# Stepwise changes to a minibinder against FtsY

The target was the signal recognition particle receptor FtsY from Spirochaetota.

Target sequence: MNFKDKIKALFHRSQLSEETFEELEDLLIEGDIGASIAFEVVDTLKNVCRKEGISTPEEARGKLKEILRPFIKIADFDFDDKRLNIVLILGVNGVGKTTSCAKLARWAENNGIEQPIIFAACDTFRAAAIEQLKIHGQRLGARVIAQQHGSDPGAVLWDAIDAARKNNARLVIADTAGRMHTRADLLRELEKLDRVVSQKAGDVSYQRLLVLDATTGQNAMRQAEIFNSSVKIDGVIMAKYDSASKGGMIIAVSKQFGLPTVFLGTGEKYGDLEPFDIDRYLDDFVGD

Starting 91-residue binder: MTLEELIEEAKRKNKLMEANAEAEDLSKVVKYEAQLHRQLSDFAKKYPDDEIEELIEALEEIAKSAESSFIRFLFNPAANFVKFMLKRKNE

Backbone model:
């Protein structure tokens, strides 16, 4: 029984008892919403139900959605229609970062960005990542800018921006390194890339998206903390999102770090990337 | 549980959470965090405002002493949760 089914079953009981609210707390914590949020949300729900005389599961479930909604920061992701768009894709190795680059390119194409779309292979110490991105580029008809193994990621990004200007491209997507030994190493690498954008690109739309793996629970929270403390993040792509479990992380990441989820990765195909829809998310979360 | 006992328990939980985060056993970190929040909730419901305010100060000091920035981020919400409970109590 997945998290959504457990939430739904809890509200199928005939009465809202103290045990109901205690079980809801436990389910929210198991769903990776975070203990602080779970306790606050359930306390608020109990008080609203008491004050408004709410005794039916349907009404309580509706209130739960209303209580959860302000914890979720909303940001719409879109491309600037007049300027070159540069998107850095951040994340640790294994979260689906390179695949998310490909999915974003397909989404951009389906939403008015004509080819050429340019990939910058900025994960220069991972030959497999460079090769994977080249394969995606070939399949999508997008151009991949890469240099030899061990090259300076800044130089790769510089070349990609140059290629975008020469080819009148509207979008550069940079697949960045996922290795982190320290916050200082992450900061140093990202400052270099930020400097390249500021020095080379001129007047551009510049966004940094963090990819998190929806299946890893508190490990994703730890990654979010490291990246958020090191650089400005404009939005999150929640990769490997499904209906099974760990749905509360979107709430936790938003509330604890102020990071809005802008896309959900929903499968293995290039088309399996959806803009985040808070109403649909909340309906799914409470088992509607 | 008295204020002093709860503060000592929070310090113990902080150390356990740091040790388990270093060992990459994040399920135990979540478990200890949840146990602590239940104790904080029970205390805030039963005790006078001045003791709750003292608890908030203690939790903020524990958070500042945490060696891991990740554990520090987990403890800062604990203090904020107690502040939320105090505000709710006085509505």
């Amino acid at each position: 029984m997945n998290f959504k089914d457990k939430i739904k079953a809890l509200f199928h009981r005939s009465q809202l008892s103290e045990e109901t609210f205690e079980e809801l707390e436990d389910l929210l914590i198991e769903g990776d919403i975070g203990a602080s949020i779970a306790f606050e949300v359930v306390d608020t729900l109990k008080n609203v139900c008491r004050k408004e005389g709410i005794s039916t599961p349907e009404e309580a479930r509706g209130k739960l959605k209303e209580i959860l909604r302000p914890f979720i920061k909303i940001a719409d992701f879109d491309f600037d229609d007049k300027r070159l768009n540069i998107v850095l894709i951040l994340g640790v190795n294994g979260v689906g970062k390179t695949t998310s680059c490909a999915k974003l390119a397909r989404w951009a194409e389906n939403n008015g960005i004509e080819q050429p779309i340019i990939f910058a292979a900025c994960d220069t110490f991972r030959a497999a990542a460079i090769e994977q991105l080249k394969i995606h580029g070939q399949r999508l008809g997008a151009r991949v800018i890469a240099q030899q193994h061990g090259s300076d990621p800044g130089a790769v990004l510089w070349d990609a921006i140059d290629a975008a200007r020469k080819n009148n491209a509207r979008l550069v997507i940079a697949d960045t390194a996922g290795r982190m030994h320290t916050r200082a190493d992450l900061l140093r690498e990202l400052e270099k890339l930020d400097r390249v954008v500021s020095q080379k690109a001129g007047d551009v739309s510049y966004q940094r998206l963090l990819v998190l793996d929806a299946t890893t629970g508190q490990n994703a929270m730890r990654q979010a903390e490291i990246f958020n403390s090191s650089v400005k993040i404009d939005g999150v792509i929640m990769a490997k999102y499904d209906s099974a479990s760990k749905g509360g992380m979107i709430i936790a990441v938003s509330k604890q770090f102020g990071l809005p989820t802008v896309f959900l990765g929903t499968g293995e195909k290039y088309g399996d990337l959806e803009p985040f829809d808070i109403d649909r998310y909340l309906d799914d979360f409470v088992g509607d | 549980m008295t204020l002093e006992e709860l503060i000592e328990e929070a310090k113990r939980k902080n150390k356990l959470m740091e040790a388990n985060a270093e060992a990459e056993d994040l399920s135990k970190v979540v478990k200890y965090e949840a146990q602590l929040h239940r104790q904080l909730s029970d205390f805030a419901k039963k005790y006078p405002d001045d003791e709750i305010e003292e608890l908030i100060e203690a939790l903020e000091e524990i958070a500042k002493s945490a060696e891991s920035s990740f554990i520090r981020f987990l403890f800062n919400p604990a203090a904020n949760f107690v502040k939320f409970m105090l505000k709710r109590k006085n509505e």

All structures and binding outcomes described here were predicted computationally, not measured.

## 1. L74→K

For the L74→K variant, the predicted strength of binding grew. The leucine, in binder helix 4, had made no steady target contact, whereas the lysine hydrogen-bonded to target Q218, whose amide probably favored a long, polar partner. Binder R88 also gained a hydrogen bond to the backbone of target D43. The change was kept.

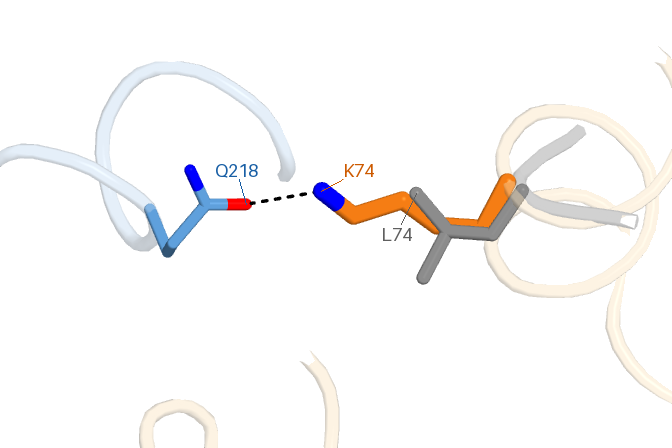
L74→K beside target Q218, with the old side chain gray, the new one orange and target residues blue. Dashes in these pictures mark polar contacts in a single prediction; a bond that most other predictions lack is treated as absent in the text.

## 2. R88→A

After R88→A, the binder was predicted to bind more loosely than the best design so far. From helix 4, the arginine had formed a salt bridge and a backbone hydrogen bond with target D43, hydrogen-bonded to T44 and rested against N47. Alanine, short and uncharged, retained none of these contacts, which probably explained the loss. R88 stayed.

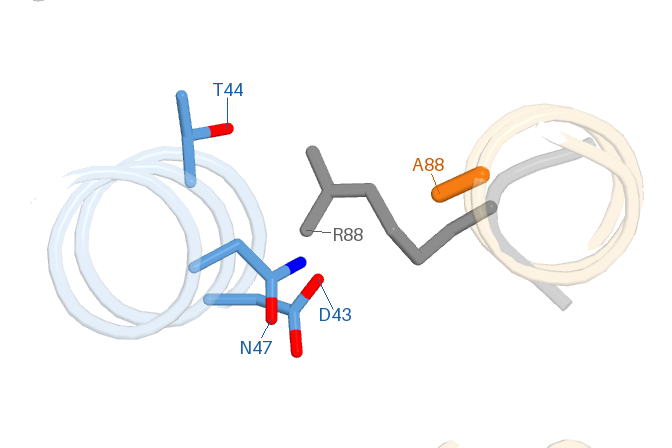
R88→A with target D43, T44 and N47.

## 3. H37→Y and F75→M

The variant with H37→Y and F75→M was expected to bind more avidly than the best design so far. In helix 2, tyrosine covered target A35, S36 and F39 as histidine had, but without the hydrogen bond to S36. Neither residue at binder position 75 made steady target contact. Elsewhere, binder E24 gained a salt bridge to target R222, and binder P77 lost its backbone hydrogen bond to target S36. The larger ring may have suited this partly nonpolar patch, but neither change was tested alone. Both were carried forward.

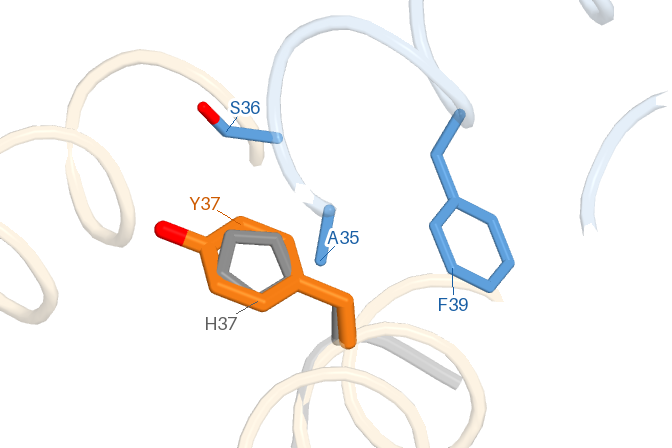
H37→Y with target A35, S36 and F39.

## 4. R38→A

Introduced into helix 2, R38→A gave a predicted affinity that was largely conserved. Alanine still touched target F39 but gave up the salt bridges to target E25 and D26. These apparently contributed little, perhaps because water competes well for exposed charges. The change was not adopted.

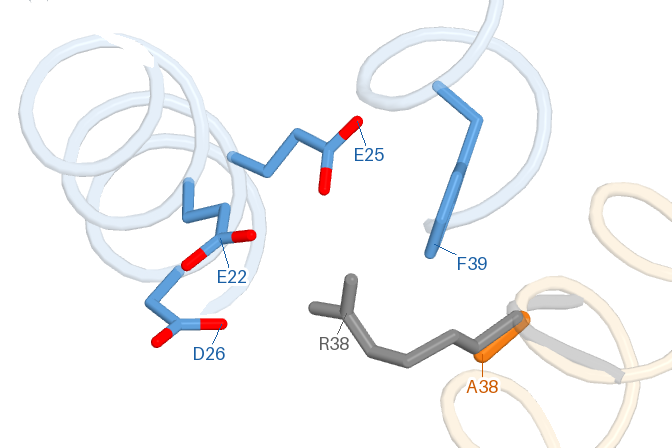
R38→A with target E22, E25, D26 and F39.

## 5. E24→Y

For the E24→Y variant, the modelled strength of binding shrank. This loop glutamate had formed a salt bridge with target R222. Tyrosine lay against the arginine without complementing its charge, and binder L26 lost contact with it too. Unlike those of R38, this salt bridge seemed to matter. E24 was retained.

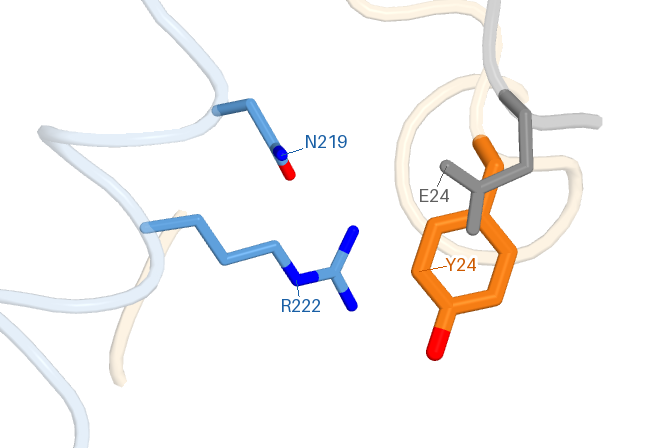
E24→Y with target N219 and R222.

## 6. L26→M and F81→K

After L26→M and F81→K, the binder was predicted to bind far more loosely, and the complex could not be modelled reliably. In helix 2, L26 had nestled against target Q218, N219 and R222; in helix 4, F81 had met target F39. Placing a charge against that aromatic ring was a plausible cause, but the two effects could not be separated. Both changes were discarded.

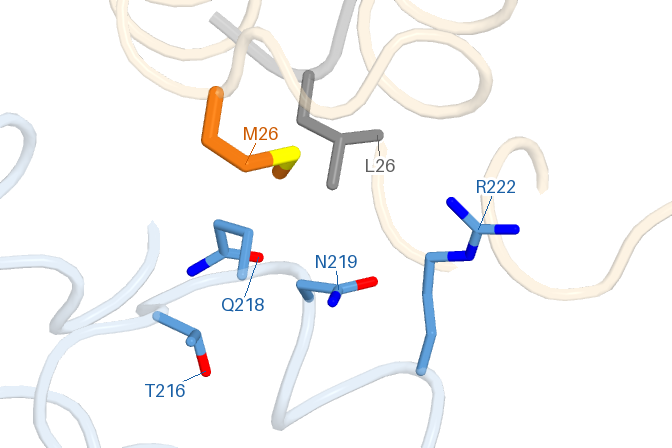
L26→M with target T216, Q218, N219 and R222.

## 7. F70→L

The F70→L variant was predicted to bind less avidly than the best design so far. The helix 4 phenylalanine had lain against target M221 and R222, while the smaller leucine only grazed R222. Binder E24 and L26 also lost their contacts with that arginine, suggesting that the ring helped hold it in place. F70 remained.

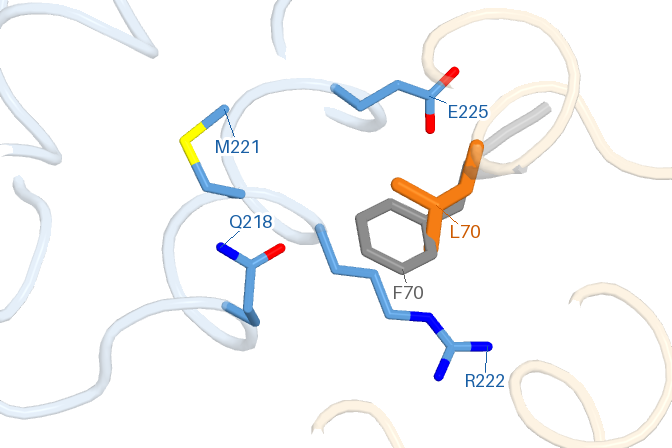
F70→L with target Q218, M221, R222 and E225.

## 8. A21→Y and L26→H

Together, A21→Y and L26→H gave a predicted affinity that was compromised. In helix 1, tyrosine leaned on target Q218 and R222, where alanine had only brushed R222. Histidine at position 26 kept contact with target Q218 and N219 but lost R222, as did binder F70. The new ring may have displaced these neighbors, although histidine could equally have been responsible. Neither change was kept.

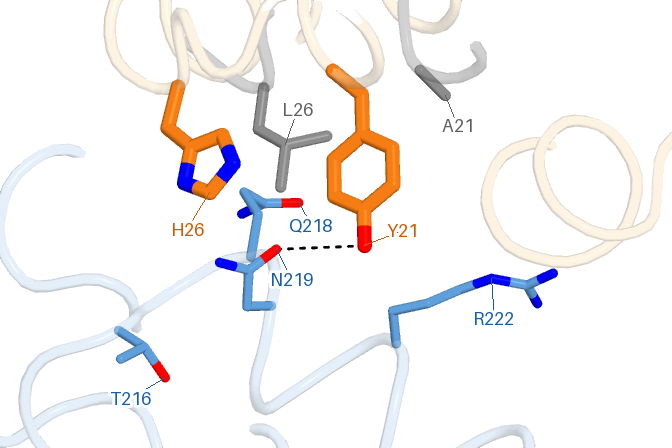
A21→Y and L26→H with target T216, Q218, N219 and R222.

## 9. E33→M

For the E33→M variant, the computed strength of binding shrank sharply. The helix 2 glutamate had sat against target A35, which methionine scarcely reached. Binder F70 lost contact with target M221, and binder R88 exchanged its hydrogen bond to the target D43 backbone for one to T44. These shifts did not readily explain so large a loss. The change was rejected.

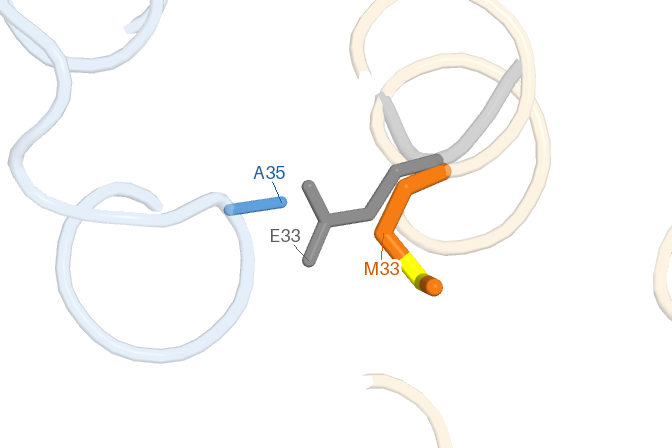
E33→M with target A35.

## 10. E33→D

After E33→D, the binder was expected to bind more loosely than the best design so far. The shorter aspartate made only marginal contact with target A35. Binder E24 and L26 lost their contacts with target R222, and binder S69 its hydrogen bond to target E225. Aspartate preserved the charge and methionine roughly the length, so the position appeared to need both. E33 stayed.

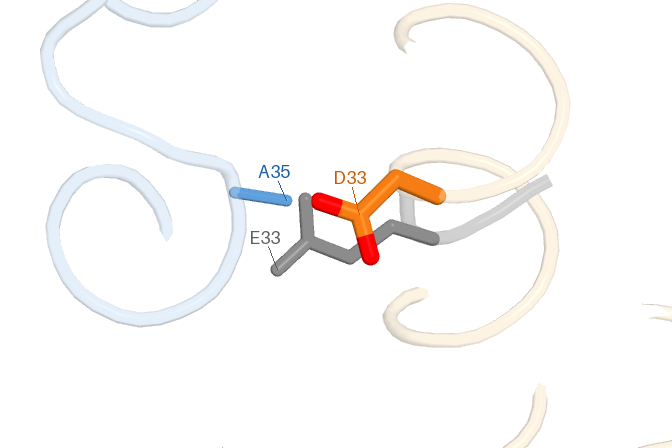
E33→D with target A35.

## 11. P77→L

The P77→L variant was predicted to bind more avidly than the best design so far. Proline had been in slight contact with target S36, whereas leucine fitted against both S36 and Q256. Binder S41 gained contact with target F39 and binder F73 with Q256, although binder A34 left target I29. Binder R88 traded its hydrogen bond to the target D43 backbone for one to T44. Leucine probably filled a gap and, by restoring a backbone NH, may have steadied helix 4. The change was carried forward.

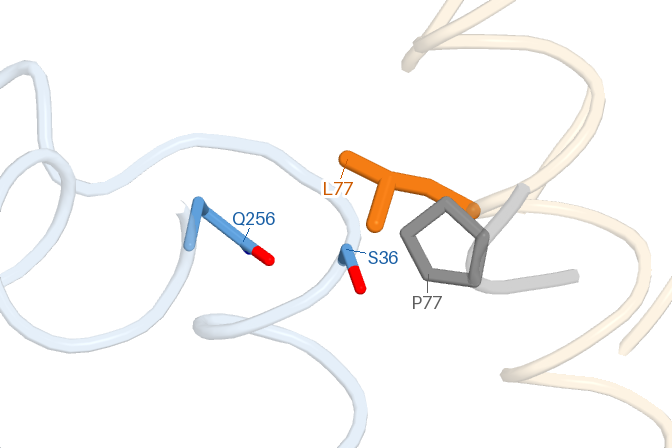
P77→L with target S36 and Q256.

## 12. R38→S and F70→W

In combination, R38→S and F70→W gave a predicted affinity that was severely compromised. Serine lost the salt bridges to target E25 and D26 and most contact with F39. Tryptophan reached target E225 as well as M221 and R222, but binder E24 lost its salt bridge to R222. The earlier tolerance of R38→A cast suspicion on the bulkier ring, though neither change was isolated. Both were dropped.

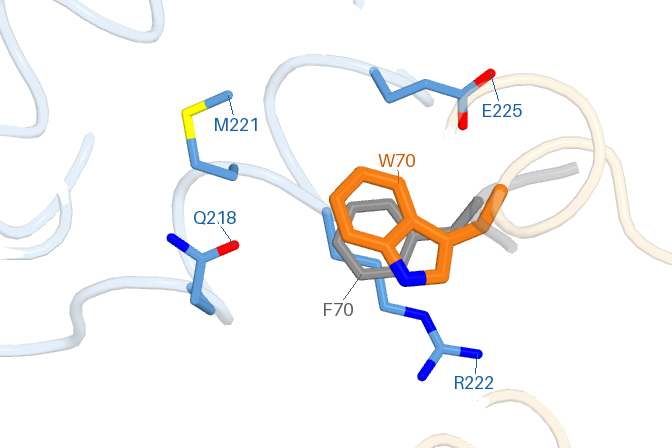
F70→W with target Q218, M221, R222 and E225.

## 13. M85→K

For the M85→K variant, the predicted strength of binding persisted at about the level of the best design so far. The helix 4 methionine had only skimmed target D43, while lysine formed a salt bridge with it. Binder R88 already paired with that aspartate, so a second positive charge may have been redundant. The change was not adopted.

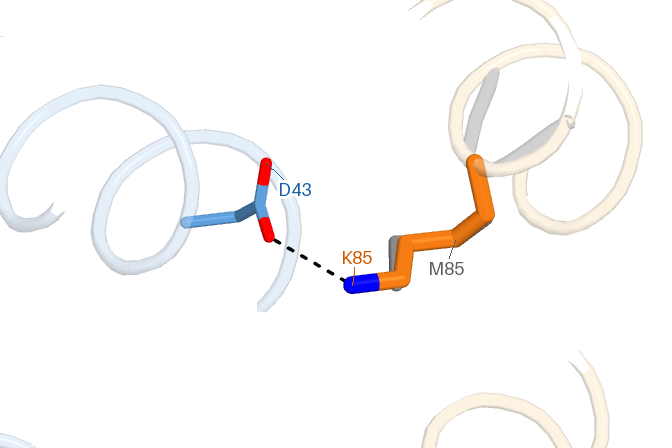
M85→K with target D43.

## 14. M85→R

After M85→R, the binder was predicted to bind more loosely than the best design so far. Arginine also replaced the glancing contact with target D43 with a salt bridge. The contacts did not explain why it fared worse than lysine, though its larger charged group may have crowded binder R88. M85 was retained.

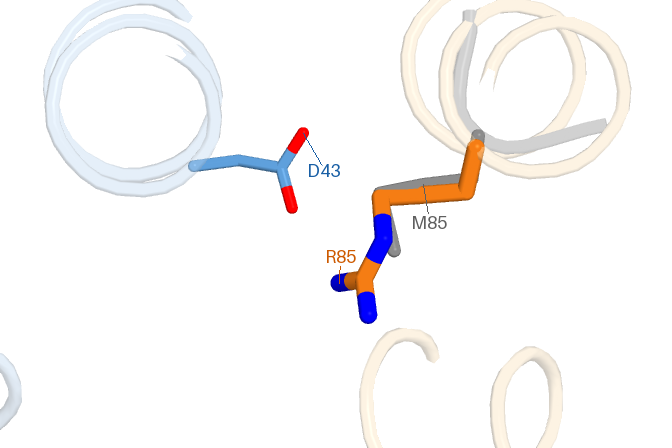
M85→R with target D43.

## 15. A21→W and K74→S

The variant with A21→W and K74→S was expected to bind far less avidly than the best design so far. Tryptophan pressed against target R222, replacing a backbone hydrogen bond that A21 had by then acquired. Serine lost the hydrogen bond to target Q218 and only just reached R222. Binder E24 and L26 lost their R222 contacts, and binder S69 its bond to target E225. Either change could have disturbed this cluster, and neither was kept.

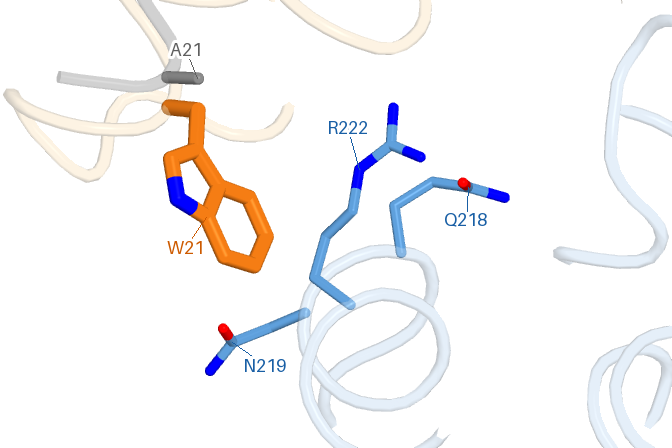
A21→W with target Q218, N219 and R222.

## Final design

The best design overall came from step 11 and carried H37→Y, L74→K, F75→M and P77→L. It was predicted to bind far better than the starting binder, with a confidently modelled interface.

Final sequence: MTLEELIEEAKRKNKLMEANAEAEDLSKVVKYEAQLYRQLSDFAKKYPDDEIEELIEALEEIAKSAESSFIRFKMNLAANFVKFMLKRKNE

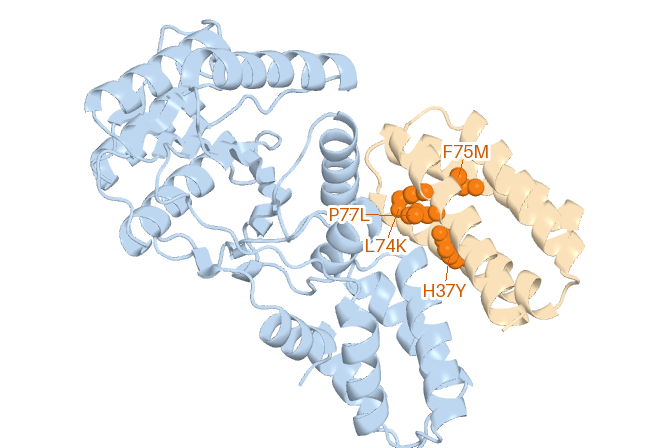
The final complex, with the target pale blue, the binder pale orange and side chains differing from the start as orange spheres.

## What the predictions favored

Around target Q218, M221 and R222, the predictions favored an acidic side chain at binder position 24, a medium-sized aromatic ring at 70 and a long hydrogen-bond donor at 74. Leucine at 26 and alanine at 21 belonged to this cluster, though their replacements were tested only in pairs. Every variant that lost the salt bridge from binder E24 to target R222 was predicted to bind more weakly.

Along target A35, S36, F39 and Q256, the favored design had glutamate at binder position 33, leucine at 77 and aromatic rings at 37 and 81, the rings supported only by paired changes. At target D43, the predictions favored keeping binder R88.

Additional salt bridges were not reliably useful: those of binder R38 appeared dispensable, and a positive charge at 85 was neutral at best. The results argued against adding bulky rings near target R222, shortening or neutralizing binder E33 and, more tentatively, placing a charge at binder position 81, against target F39.